The target is a transglutaminase-like domain-containing protein from Chloroflexota, and the sequence used here may be just one domain of it.

Target sequence: MGKLLFMLETESQRRGLIQPGQDIDAKAAFALVRDMPYQRASSRAPEAVIQEWRGTCSGKHYLLDRIFEEEGMESKVIMCTHRFTEETTANYPSELREVVARGPVPDVHTYVRLKTDAGWMTVDATWPAKTEPLGMTVNS

The site combines an exposed strand edge, a polar patch flanked by arginines, and a hydrophobic surface formed largely by helices and loops. Against it sits a minibinder of 83 residues.

Starting binder: MEGLTENELILELIKEALKDYDYEIIGVLPDGRIYIELPDKSLEIRDKIEETMKKYGVEIQNDGERFIEKFNKLENKLDEKIQ

Modelled complex:
Amino acid sequence: MGKLLFMLETESQRRGLIQPGQDIDAKAAFALVRDMPYQRASSRAPEAVIQEWRGTCSGKHYLLDRIFEEEGMESKVIMCTHRFTEETTANYPSELREVVARGPVPDVHTYVRLKTDAGWMTVDATWPAKTEPLGMTVNS
Amino acid sequence: MEGLTENELILELIKEALKDYDYEIIGVLPDGRIYIELPDKSLEIRDKIEETMKKYGVEIQNDGERFIEKFNKLENKLDEKIQ
């Protein structure tokens, strides 16, 4: 078990998210990180994200990339420039759509590509599961 | 950088911001999306990109930052409804 996975396991137990002595694998680590509140920690450093139990897309995915690598998996961090537009935010609540009311907003997104037996897959843990009713895309 | 579209300018500024880092541009799409593979542990790259864009008057947000405060308010309301 790598250092960051052990730290995540320990903090998850302290927060009551897993049972005492429960080991977590990479899939469970994804779900735990995904369900952290979408907020900036004090930095993007993996240790800060775990300790403060929050992260934005960059913080969450730098953490997951490091966890995957420590567990002997092959992963890549991908940065993507894009724009939030009225079209891409159409399913968001009106409060969030206000952000694009004056035109497209350029943004930098970060996610992970993970090598599996079936090939490369996209890992995107950005939005917590509880936010799906708001229109956010939640992955599993 | 007269004559560049905003999308072309963003690409050139990313190259300038990352000139001292190991990276690979793996895709540039017609709609302006740029895909970049980054080396592990380059935590400052996002700040470097923001600094470079700001220097040339290009506003680009990181991690959806304009949404964060509004999103957290909505997220908190979800917790209250459960109680």

Binder residues 34 to 38, in and just after the second strand, pair with the target strand running from V77 to T81. The binder loop at 60 to 64 crosses the polar patch, between target R40 and the P106 to V108 strand, and the binder's third helix lies over target L96 and its neighbours. All structures and effects described here are predictions from a model, and real binding may differ. Each mutant is made from, and compared with, the best binder so far, called the reference.

## Mutant 1: R46A and F71I

Binder R46, in the second helix, hydrogen bonds to target T110 and the V108 backbone, close to target R44. Binder F71, in the third helix, contacts target Y38, L96, W127, T131 and M136. The predicted effect is positive, and this mutant becomes the reference. A46 only grazes target R44 and M79, while I71 keeps target Y38, L96 and W127. Relief of repulsion between the arginines is plausible, but neither mutation can be credited alone.

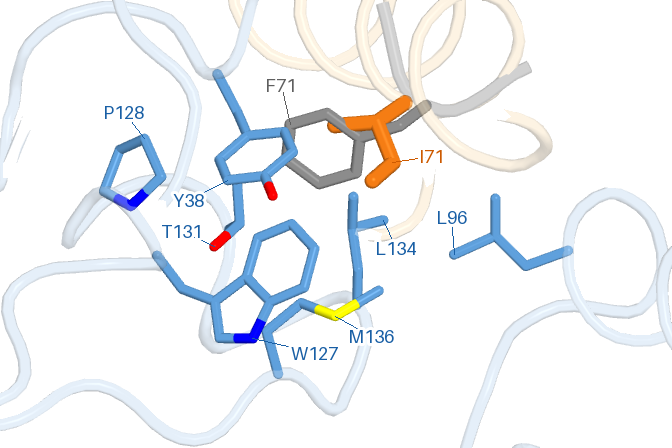
F71I near target Y38, L96 and W127, with the old side chain gray, the new one orange and target residues blue. In every panel, a dashed line is a polar contact in that particular model; the text goes by what most predictions agree on, which may be fewer bonds.

## Mutant 2: Q61A

Binder loop residue Q61 lies against target V105, hydrogen bonds to D107, and pairs its backbone with P106 and V108. The mutant is a poorer predicted binder. A61 touches target F84 and D107, but of those hydrogen bonds only the one to P106 survives. A polar side chain here probably helps hold the loop against the target strand.

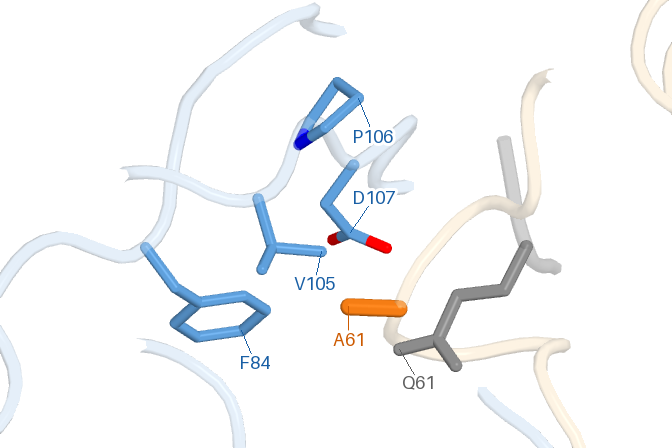
Q61A near target F84, V105, P106 and D107, with the old binder laid onto the new pose.

## Mutant 3: I34L and L43A

Binder I34 hydrogen bonds through its strand backbone to target T81, and binder L43, in a loop, rests on target R44, A45 and Y62. Together the mutations have a negative predicted effect. L34 keeps its bonds, whereas A43 no longer reaches target A45. Reduced packing at 43 or leucine's weaker preference for a strand could be responsible.

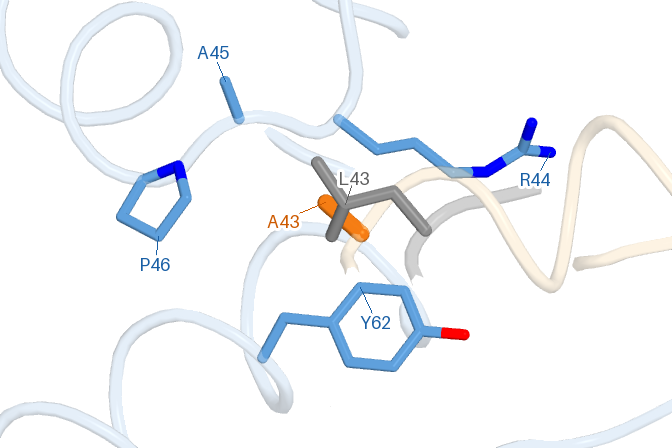
L43A beside target R44, A45, P46 and Y62.

## Mutant 4: I34N

Here binder I34, the backbone partner of target T81, changes alone. The result is a poorer predicted binder. N34 retains the backbone bonds and even adds a hydrogen bond to T81, so its own contacts do not explain the loss. A hydrophobic, beta-branched residue may simply support the binder's strand better.

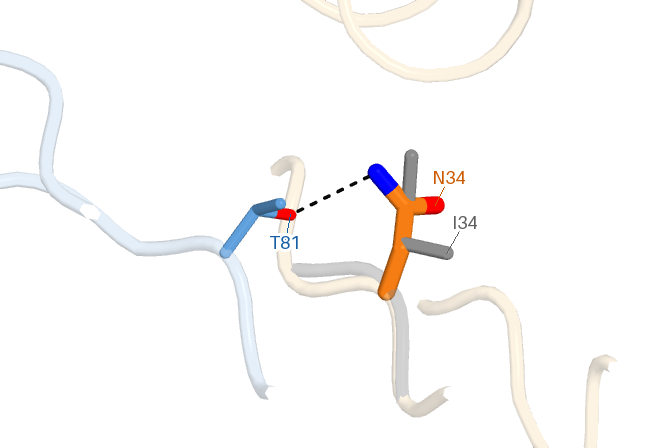
I34N opposite target T81.

## Mutant 5: Y35M

Binder Y35, in the same strand, covers target C80 and Y111. The predicted effect is negative. M35 keeps C80 but loses Y111, suggesting that a broad ring spans this surface better than a narrow, flexible chain.

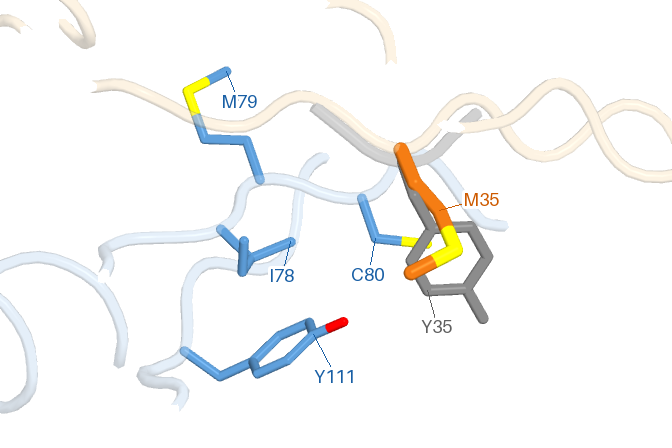
Y35M with target I78, M79, C80 and Y111.

## Mutant 6: E59L

Binder E59 is a loop residue that only brushes target P106. With leucine there, the design is a poorer predicted binder. L59 makes no lasting contact with the target, and the scattered changes elsewhere offer no clear explanation.

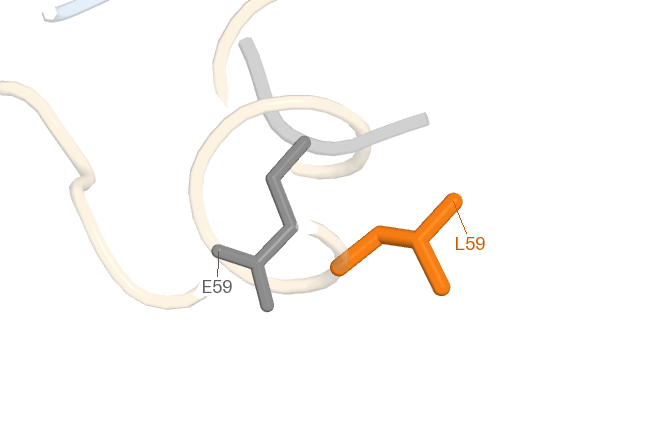
E59L, with the old binder laid onto the new pose and no target residue near enough to draw.

## Mutant 7: Q61S and K70M

Binder Q61 bonds to target P106, D107 and V108, while binder K70, in the third helix, lies on target L96 and V99 and forms a salt bridge with E98. Predicted binding is essentially unchanged, and the reference stays. S61 keeps hydrogen bonds to all three partners, and M70 loses the salt bridge and touches target E95 and L96. Serine seems to supply the bonding that alanine lacks, although the two mutations could be offsetting each other.

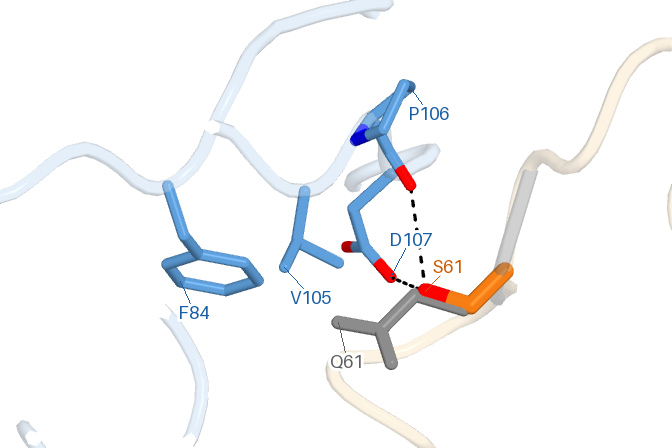
Q61S near target F84, V105, P106 and D107.

## Mutant 8: Q61N and I71P

Binder Q61 ties the loop to the target strand around D107, and binder I71 sits against target Y38, L96 and W127. The predicted effect is strongly negative. N61 merely grazes target V105, P71 has no stable contact, and binder D63 loses its salt bridge to target R40. Proline probably disrupts the third helix, though the shorter amide at 61 may also contribute.

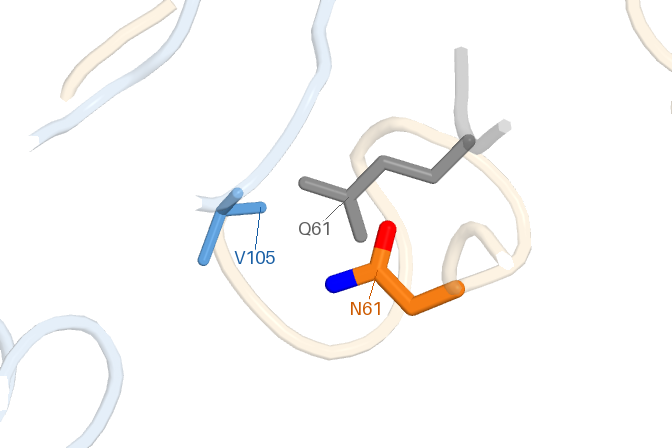
Q61N near target V105, with the old binder laid onto the new pose.

## Mutant 9: D63L

Binder loop residue D63 forms a salt bridge with target R40 and hydrogen bonds to T56 and S58, while its backbone bonds to target Y38, D107 and V108. This mutant is a far poorer predicted binder. The whole network disappears, leaving L63 against target V105. Leucine cannot replace the carboxylate's polar interactions, and the loop apparently comes unseated without them.

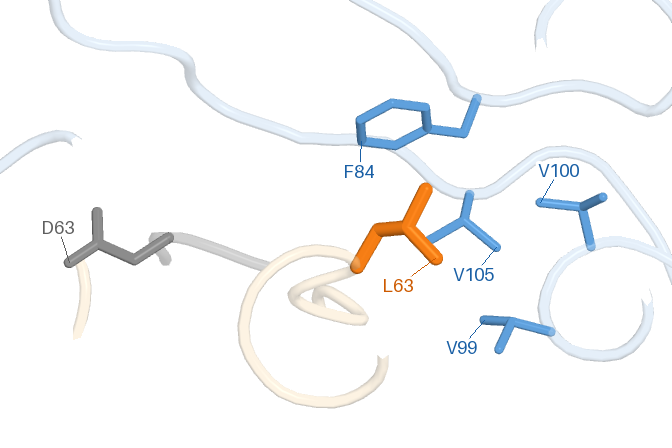
D63L near target F84, V99, V100 and V105, with the old binder laid onto the new pose.

## Mutant 10: F67L

Binder F67, in the third helix, nestles among target F84, Y92, L96 and V99. The mutation has a negative predicted effect. L67 keeps three of these partners but loses Y92, so it probably fills the hydrophobic pocket less completely.

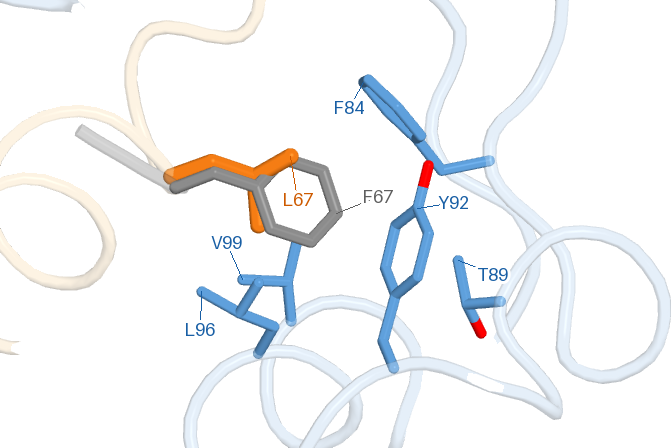
F67L among target F84, T89, Y92, L96 and V99.

## Mutant 11: N62T

Binder loop residue N62 engages target R40 through its backbone alone. The mutant is a better predicted binder and becomes the reference, adding N62T to R46A and F71I. T62 keeps that bond, adds a side-chain hydrogen bond to target R40, and touches target V108. With both a hydroxyl and a methyl group, threonine appears well suited to lying between an arginine and a valine.

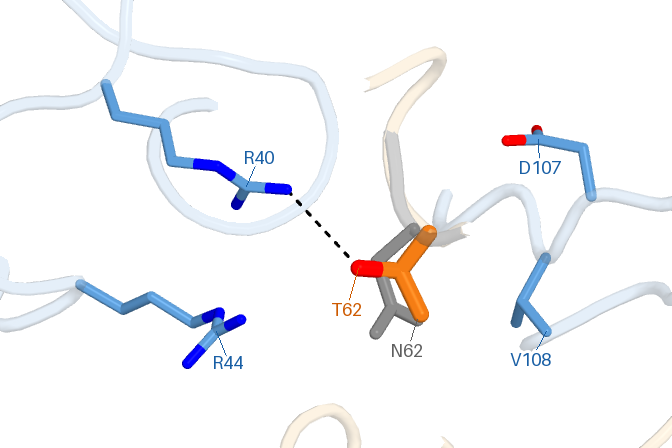
N62T with target R40, R44, D107 and V108.

## Mutant 12: N7Q and L78F

Binder N7, in the first helix, hydrogen bonds to target R83, and binder L78, late in the third, touches target L134. The predicted effect is negative. Neither replacement holds a contact, and binder E6 loses its salt bridge to target R83. The larger side chains may fit these edges of the interface less well, but their shares cannot be separated.

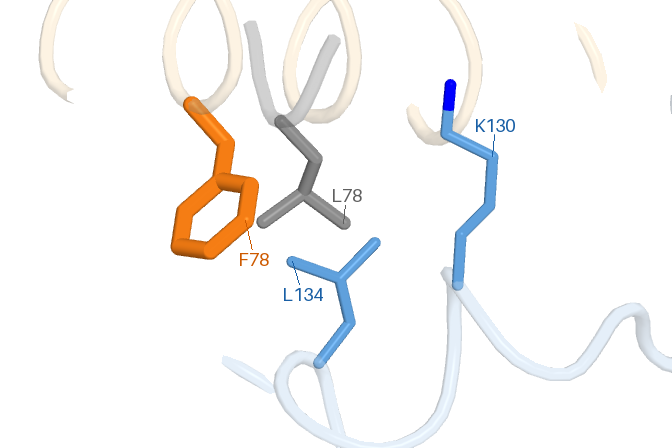
L78F near target K130 and L134.

## Mutant 13: I34L and E75K

Binder I34 now both bonds to and rests against target T81. Binder E75, in the third helix, hydrogen bonds to the target Y38 backbone and touches K130 and T131. The pair makes a poorer predicted binder. L34 preserves its contacts, while K75 loses the hydrogen bond and only skims the target. A positive charge beside target K130 is a likely cost, though I34L may contribute too.

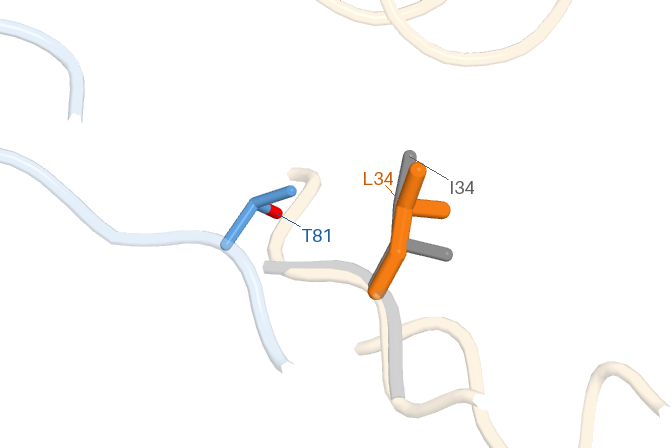
I34L opposite target T81.

## Mutant 14: I71D and D79H

In the binder's third helix, I71 contacts target L96 and W127, and D79 forms a salt bridge with target K130. The combined predicted effect is negative. D71 scarcely reaches L96, and H79 has no lasting partner. Both placing a charge by a hydrophobic surface and removing an ion pair are plausible costs.

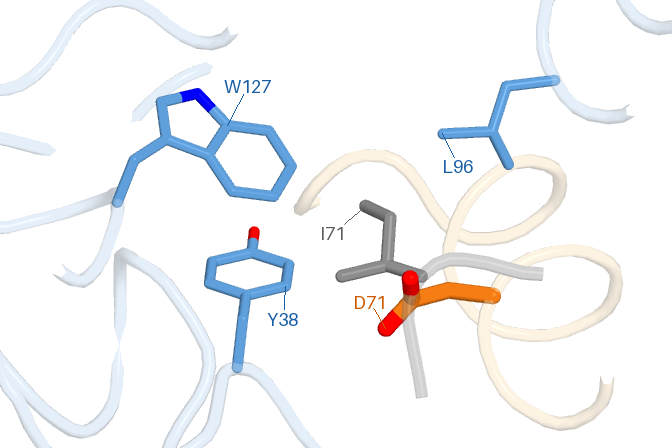
I71D near target Y38, L96 and W127.

## Mutant 15: F67A

The ring of binder F67 contacts target F84, Y92, L96 and V99. Alanine gives a much poorer predicted binder. A67 has only glancing contact with L96 and V99. Alongside the milder loss with leucine, this suggests that the penalty grows as the pocket empties.

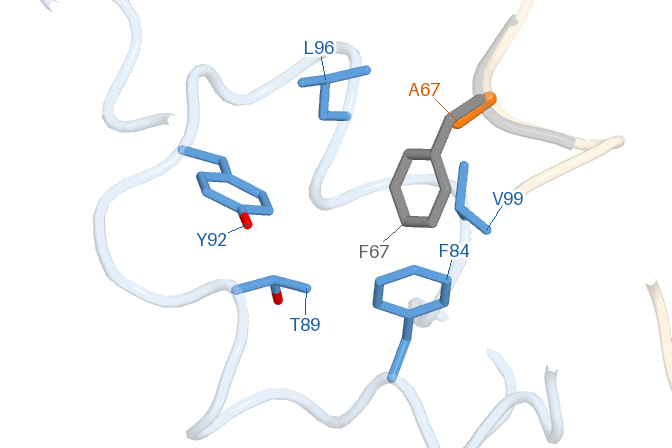
F67A among target F84, T89, Y92, L96 and V99.

## Mutant 16: I68A

Binder I68, in the third helix, leans on target Y38, R40 and T56. The predicted effect of trimming it is negative. A68 keeps only Y38, and binder D63 loses its salt bridge to target R40. Besides adding surface, the isoleucine may hold that arginine in place.

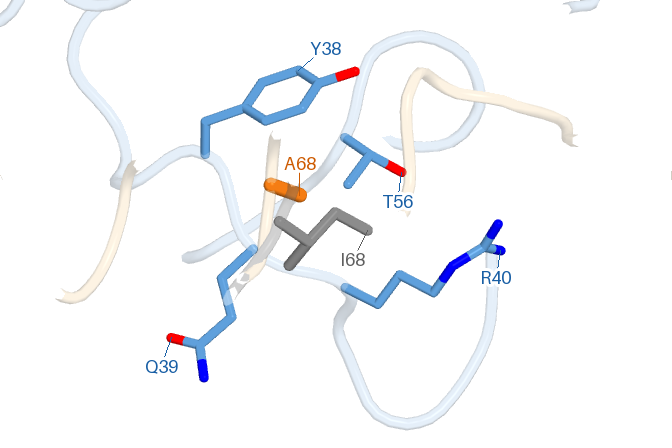
I68A with target Y38, Q39, R40 and T56.

## Mutant 17: I34S and T62R

Binder I34 pairs with target T81, and binder T62 bridges target R40 and V108. This is a far poorer predicted binder. Both replacements keep their backbone bonds but lose the side-chain contacts, and R62 comes close to target R44. Charge repulsion and a less stable binder strand could both play a part.

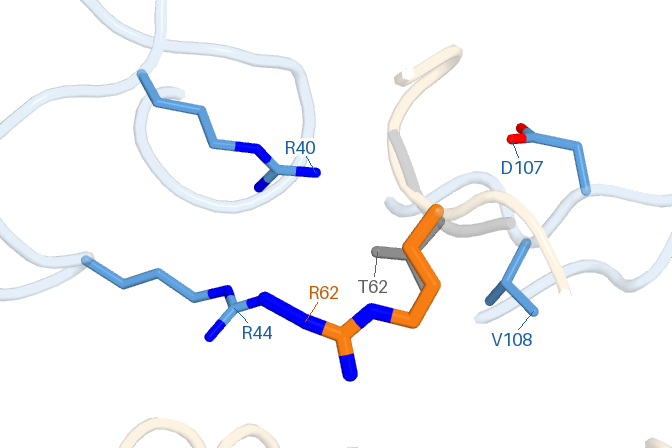
T62R with target R40, R44, D107 and V108.

## The final design

The best predicted binder is mutant 11, which carries R46A, N62T and F71I and has a confidently modelled interface.

Final binder: MEGLTENELILELIKEALKDYDYEIIGVLPDGRIYIELPDKSLEIADKIEETMKKYGVEIQTDGERFIEKINKLENKLDEKIQ

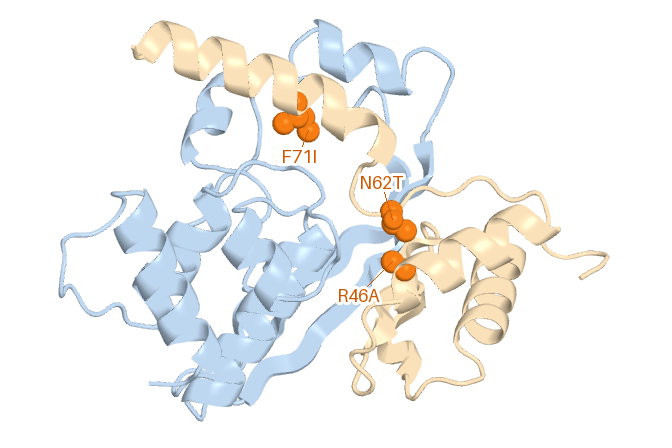
The final complex, with the target pale blue, the binder pale orange and the side chains changed from the start as orange spheres.

## What this target wants

At the polar patch, the predictions favor a binder loop anchored by aspartate at 63, bonding to target R40, T56 and S58. Around it they favor threonine at binder position 62, a bulky hydrophobic residue such as isoleucine at 68, and a side chain at 61 that hydrogen bonds to target D107, either glutamine or perhaps serine.

On the hydrophobic surface, they favor a large aromatic residue at binder position 67 and appear to prefer a nonpolar, helix-compatible one at 71. Along the strand edge, the preferred binder has isoleucine at 34 and tyrosine at 35 in addition to the backbone pairing. Paired mutations give weaker support for keeping binder N7, L43 and L78, and the acidic E75 and D79 near target K130.

The predictions argue against shrinking binder residues 67 or 68 and against making 63 hydrophobic. With less certainty, since these changes never come alone, they also disfavor proline or aspartate at 71 and positive charge facing target R44 or K130.